A binder for Cmr5, a CRISPR type III-B/RAMP module-associated protein from Pseudomonadota, faces a largely helical site where aromatic and methionine side chains lie among charged ones. The chemical problem is to cover the nonpolar patches without stranding polar groups away from water.

Target sequence: MSRPPAHLSRLAVQRAHTKLKQRNTSHAIPTDYAPVEITERTALMGLLGEITATHDDQADYWNHLAECRNVLMFGAGHMREQFKRDGGDPSVYIQILKLCDEAKTAMIAVKRREEKTGKFGVSGDDRAAIIGLVETSSEFWRKQPAWFFRDCVNAARKMHTTINNGRKVA

Starting minibinder, 80 residues: MYITYFDIKAMSFEELKDYVATVEIDDPDDLNSLPHRLAMVLPEDQYAELFDMLVERFGDDEAKQEVFESLVEDFSELYQ

Computed backbone of the complex, before any changes:
Amino acid sequence: MSRPPAHLSRLAVQRAHTKLKQRNTSHAIPTDYAPVEITERTALMGLLGEITATHDDQADYWNHLAECRNVLMFGAGHMREQFKRDGGDPSVYIQILKLCDEAKTAMIAVKRREEKTGKFGVSGDDRAAIIGLVETSSEFWRKQPAWFFRDCVNAARKMHTTINNGRKVA
Amino acid sequence: MYITYFDIKAMSFEELKDYVATVEIDDPDDLNSLPHRLAMVLPEDQYAELFDMLVERFGDDEAKQEVFESLVEDFSELYQ
């Protein structure tokens, strides 16, 4: 018995999905990037302690940055696939996806420190990765049509809802 | 066989169900990208159904298990 049976994992996923016709309750990042650019930077400053923020505020900022990372991952992933299929050079988008992975690692470290200490402490390396995420997000989305950002936000929300409904067990 | 974002937009949901039920995906990178492309196109209930089918078909495969673990980490463990 080297691993749990997949049947048990599938039952947990199916059980969560079958109990719900709930409306999508995830708090939506706006589908227009202009207000999101502002909230990304506010969340960054609040998480880093550059502006006054309560603990609950910093938890919300952490979550907002996680959403923004996932939306950027959708956008860069789509562009990588499009350039690869069209015979173009996807290397810019591969680098953006790498930055998303680095930011994920940094944000997990921040969350673990919060769990241990009760504070959202951000080290120098973690700080650089999260700043890099926000700067890259701004540079990327300013060059994209508004409908593309909207589609990526909706897709990330859809995936979040699907996976979280699938993970919930009775 | 790989289907693009535009292919998915042109397919009926019944055609997509048949595709997801029968497609052979050997490369984990292709398996990683398919849920993202489906999410870009499909309504939530339809996406959820196809996502569950992908987990059922590929979630037990040792080479592909990491794909689903990463998706759970990104979309469940990072934020609620």

All structures and outcomes here are computed from models of the interface, not measured. Each step alters the best design so far and is compared with it, and substituted residues always belong to the binder.

## Step 1: L42 and Y79

L42->N with Y79->N comes out far behind in the prediction, leaving no reliable binding geometry. L42 offers a backbone hydrogen bond to target K158, while Y79 rests against target N63, A66, E67 and H160. Asparagine keeps the backbone but little nonpolar surface; either substitution could be responsible.

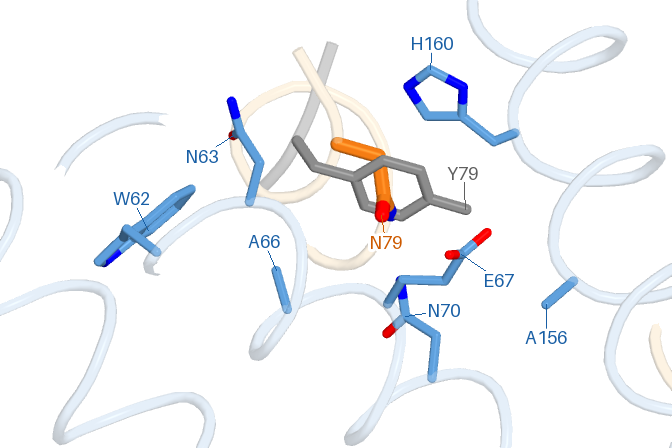
Y79->N near target N63, A66, E67 and H160, with the old side chain gray, the new one orange and target residues blue. Dashes in these pictures mark polar contacts in a single prediction; the discussion ignores those that don't recur across predictions.

## Step 2: E73 and F75

The calculation strongly disfavors E73->D with F75->L and cannot place the binder confidently. E73 forms a salt bridge with target K104, and F75 nestles among target N70, M73, F74, A156, M159 and I163. Both replacements are smaller and may fall short of these partners.

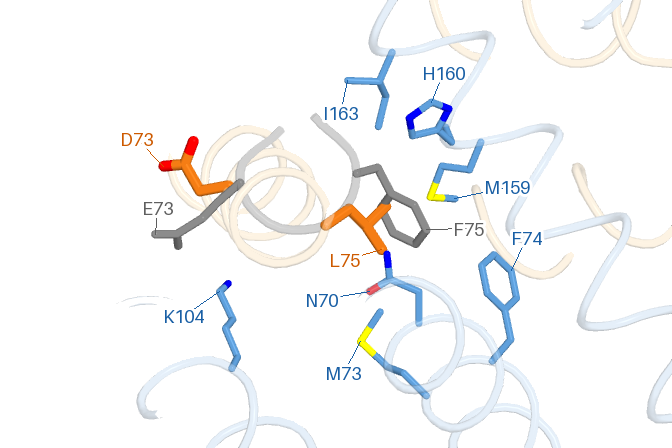
E73->D and F75->L, overlaid on the earlier pose, near target K104, F74 and M159.

## Step 3: H36

H36->W gives a poorer predicted binder. Histidine touches target F74 and M159; tryptophan keeps F74 but trades M159 for M73 and G77. Binder A39 and M40 also lose contact with F74, suggesting that the larger ring disturbs its neighbours.

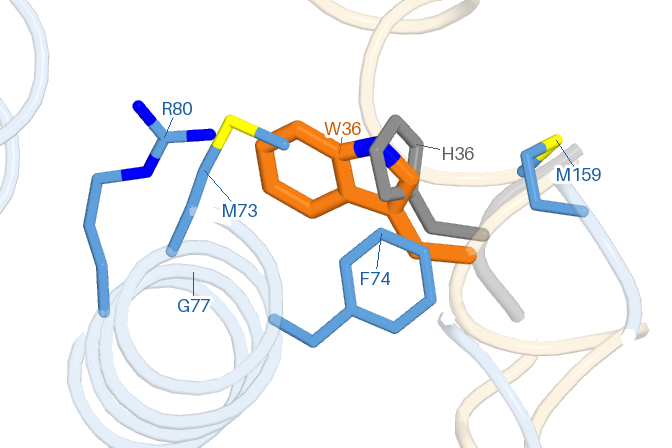
H36->W beside target M73, F74, G77 and M159.

## Step 4: Y79

With Y79->H alone, predicted affinity is far lower and the binding mode uncertain. Histidine is aromatic and can form hydrogen bonds, but probably lacks tyrosine's reach between target A66 and H160.

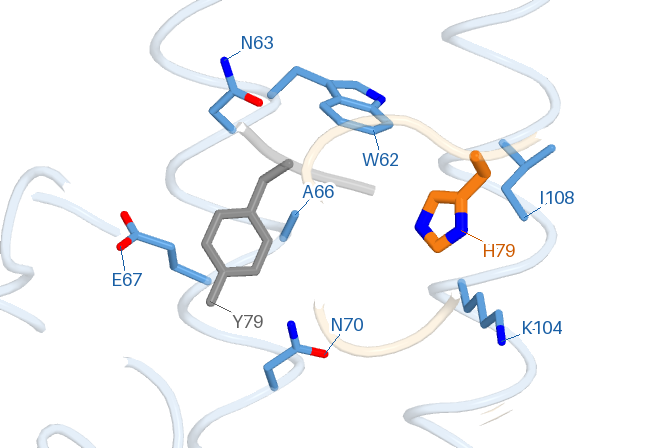
Y79->H, overlaid on the earlier pose, near target N63, A66 and E67.

## Step 5: F51, D52, D60 and S76

Together, F51->A, D52->E, D60->G and S76->A underperform badly in silico, with no dependable pose. Alanine removes both the ring covering target T162 and I163 and the hydroxyl of S76, which hydrogen-bonds to target N164 and R167. These losses are plausible causes, since D52 and D60 have no steady target contacts, but neither is isolated.

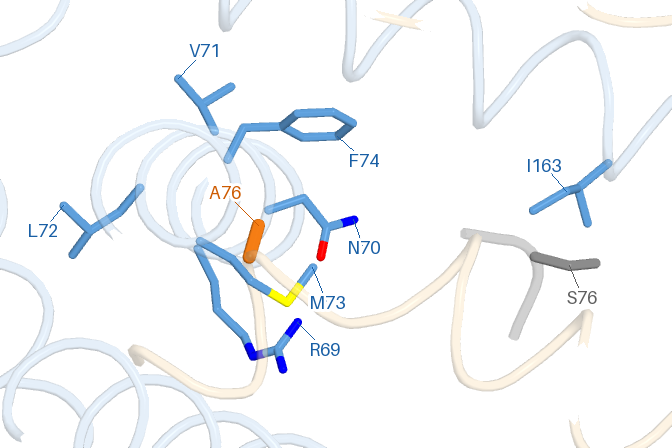
S76->A, overlaid on the earlier pose, with target N70, M73, F74 and I163.

## Step 6: F75

F75->V is heavily disfavored by the calculation, which finds no convincing complex. Valine remains hydrophobic, but is presumably too short to fill the space bounded by target M73, F74, M159 and I163 as a broad ring does.

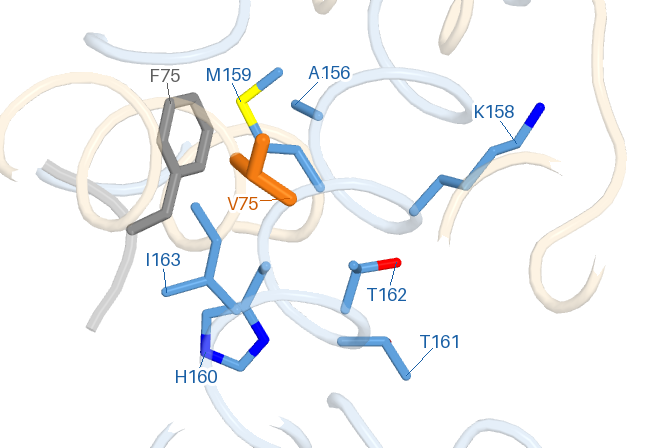
F75->V, overlaid on the earlier pose, near target A156, M159 and I163.

## Step 7: Y79

Y79->L makes a much poorer predicted binder, again without a secure placement. Leucine offers nonpolar bulk but neither a flat ring nor a hydroxyl, so hydrophobicity alone seems insufficient beside target N63, E67 and H160.

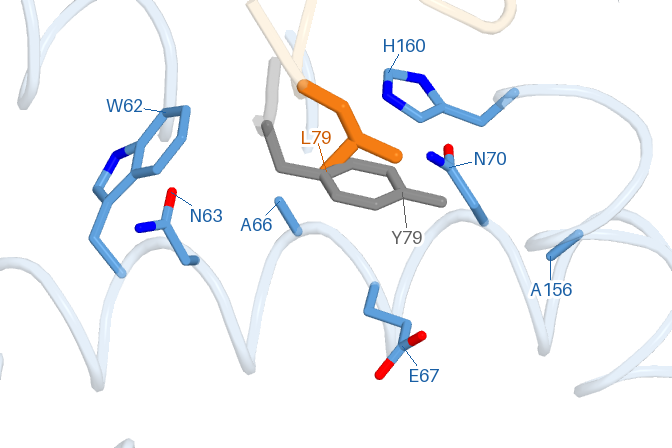
Y79->L near target N63, A66, E67 and H160.

## Step 8: E44 and Y79

The pair E44->L and Y79->T falls far behind in the prediction, its pose unresolved. E44 lies along target K158 and T161, where leucine removes a charge complementary to the lysine. Threonine retains a hydroxyl at 79, but on a much shorter side chain. Their effects cannot be separated.

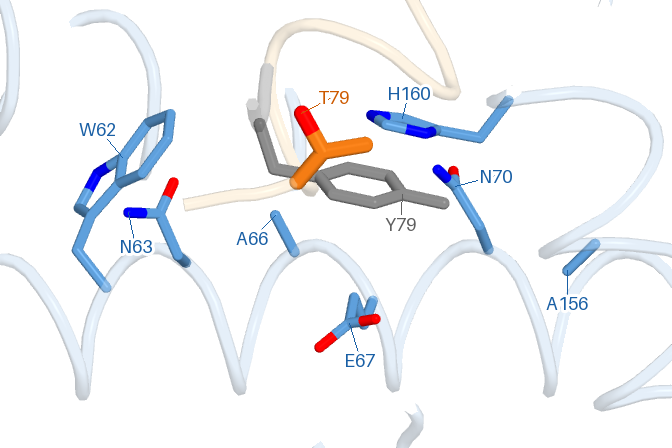
Y79->T, overlaid on the earlier pose, near target A66, E67 and H160.

## Step 9: D52

D52->Y outperforms in silico and is carried forward. Aspartate has no steady target contact, whereas tyrosine lies against target T162 and G166 and hydrogen-bonds to the T162 backbone. The longer side chain appears to extend the interface while satisfying its own polar tip.

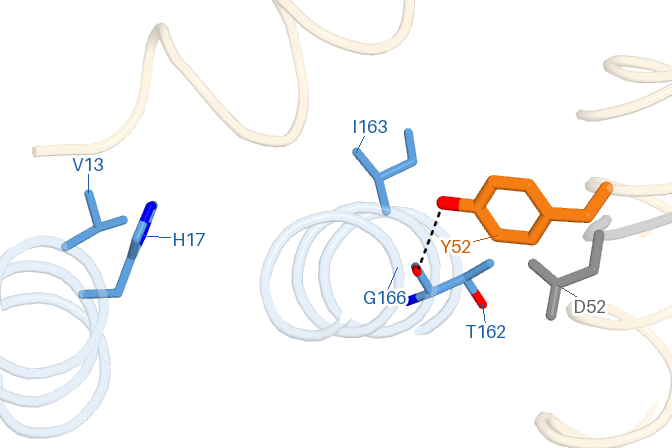
D52->Y beside target T162, I163 and G166.

## Step 10: H36, A39, Y47 and F75

Predicted affinity drops sharply with H36->G, A39->F, Y47->L and F75->L, and no trustworthy pose remains. Positions 36, 47 and 75 all lose rings that touch target M159, while phenylalanine at 39 may crowd target F74 and A155. No single substitution can be blamed.

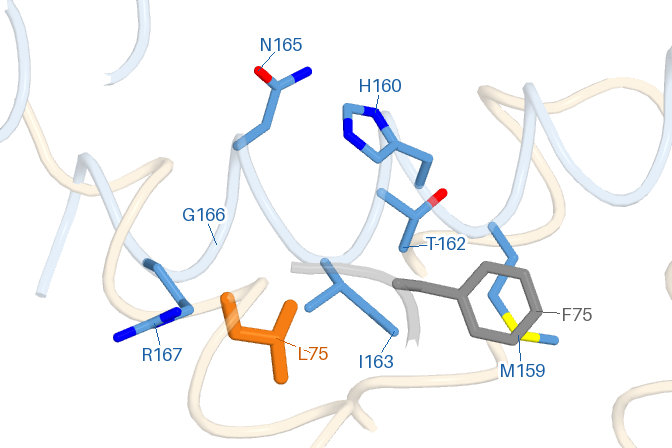
F75->L, overlaid on the earlier pose, near target M159, H160 and I163.

## Step 11: M40

M40->V underperforms by a wide margin in silico, leaving the binder's placement in doubt. Methionine reaches target F74, F148, D151, C152 and A155. Short, branched valine probably cannot follow that surface, and it is also less suited to a helix.

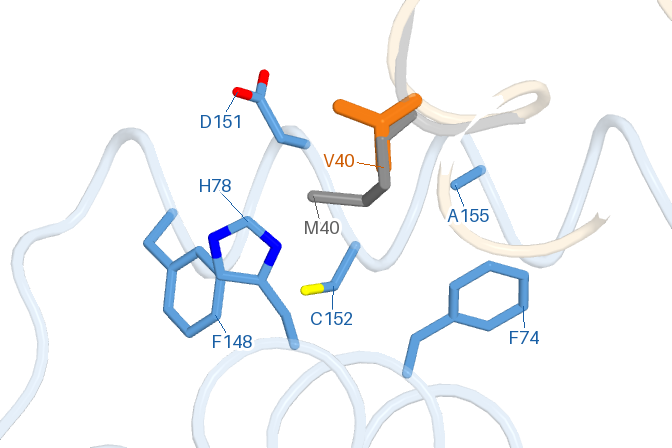
M40->V, overlaid on the earlier pose, near target F74, F148 and A155.

## Step 12: E73

After E73->K, predicted affinity is much lower. The salt bridge to target K104 disappears, and the new lysine only grazes K104 and I108. Replacing an attraction with neighbouring positive charges is the likely cost.

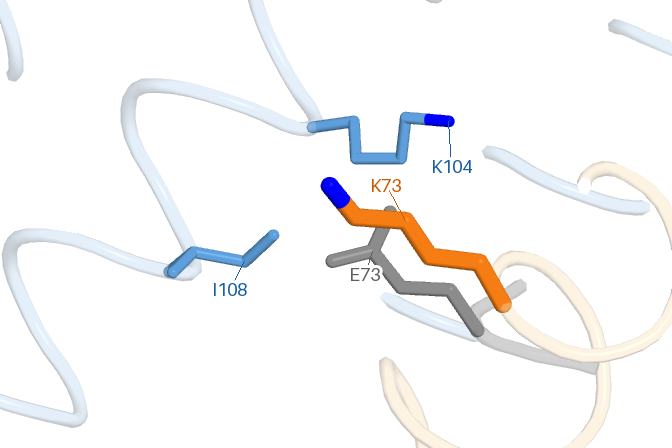
E73->K beside target K104 and I108.

## Step 13: Y47 and E77

Y47->F with E77->Y comes out ahead in the prediction, and both are kept. F47 retains tyrosine's contacts with target K158, M159 and T162, so the hydroxyl seems dispensable. Y77 gives up a salt bridge to target R167 and merely brushes target W62 and K111, which does not explain the gain. The binder also shifts, bringing its P35 against target M159 and its S70 into a hydrogen bond with target K104.

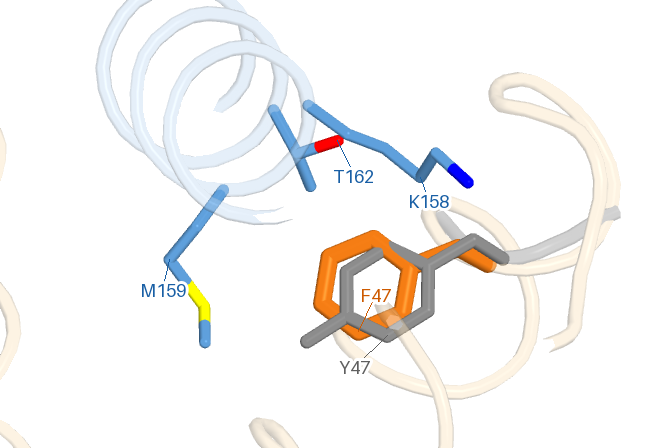
Y47->F beside target K158, M159 and T162.

## Step 14: E56 and Y79

E56->D with Y79->F yields a far poorer predicted binder with no well-defined pose. E56 has no steady target contact, while Y79 now touches target H27, E67 and H160. Loss of the tyrosine hydroxyl is the more obvious suspect, though the accompanying substitution leaves this unproven.

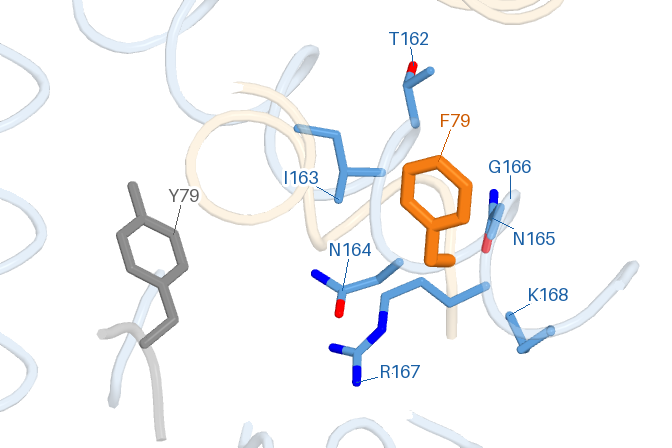
Y79->F, overlaid on the earlier pose, with target I163, N164 and R167.

## Step 15: D7, N32, S33 and H36

The calculation favors D7->E, N32->F, S33->Q and H36->F, which together become the best design so far. F32 adds contact with target M73, and F36 preserves histidine's current contacts with target M73, F74 and M159. Q33 only skims target G77 and R80, and E7 has no steady partner. As the pose shifts, binder D29 gains a salt bridge to target R80. Better nonpolar coverage may help, but the credit cannot be divided.

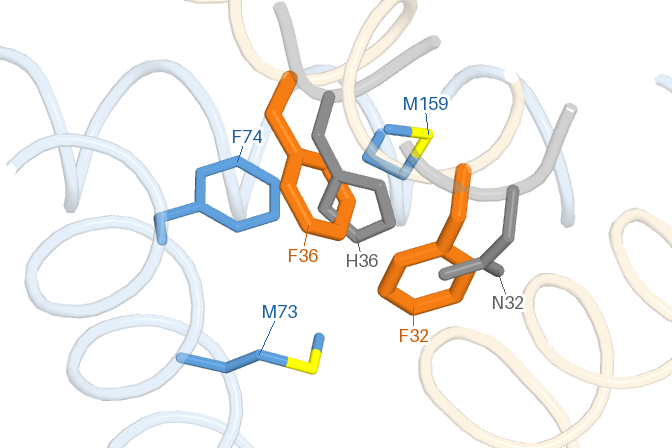
N32->F and H36->F beside target M73, F74 and M159.

## Step 16: F36 and D74

F36->W with D74->P is strongly disfavored by the calculation. Tryptophan keeps target F74 and gains G77, but loses M73 and, as in step 3, M159. Proline retains the backbone hydrogen bond to target N70, yet forfeits salt bridges to target R69 and K104 and may strain its helix. The pose shifts, and either substitution could contribute.

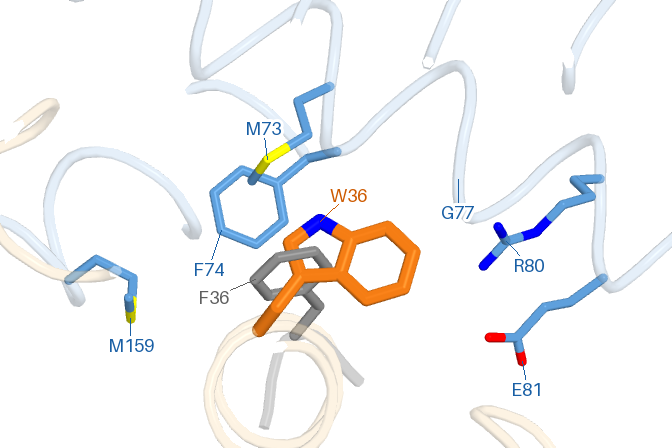
F36->W beside target M73, F74, G77 and M159.

## What the target asks of a binder

The best design overall is that of step 15, a far better predicted binder than the start, with a confidently modelled interface. It carries D7->E, N32->F, S33->Q, H36->F, Y47->F, D52->Y and E77->Y.

Final sequence: MYITYFEIKAMSFEELKDYVATVEIDDPDDLFQLPFRLAMVLPEDQFAELFYMLVERFGDDEAKQEVFESLVEDFSYLYQ

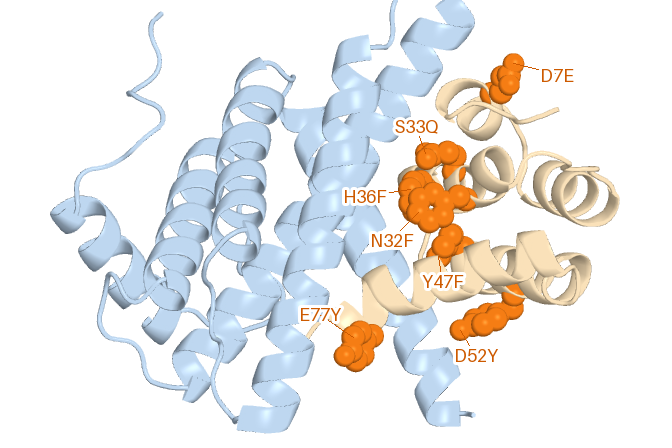
The final complex, with the target pale blue, the binder pale orange and side chains that differ from the start as orange spheres.

The predictions favor aromatic coverage of the target's M73, F74, M159 and I163, with phenylalanine at binder 75 and a long, flexible methionine at 40 reaching toward target F148 and A155. Phenylalanines at binder 32, 36, 47 and 51 extend that coverage, although none is tested alone. Tyrosine suits binder 52, where it reaches the target backbone at T162, and binder 79, where every replacement tried belongs to a much poorer predicted binder.

Around this core, the calculations favor acidic side chains facing target K104 and R69: glutamate at binder 73 and, less certainly, aspartate at 74. The final model also hydrogen-bonds binder S76 to target N164 and R167, and sets binder Y77 against target I108, K111 and E115. The changes to avoid, by these predictions, are smaller side chains at binder 40, 75 or 79, a positive charge at 73, and tryptophan at 36.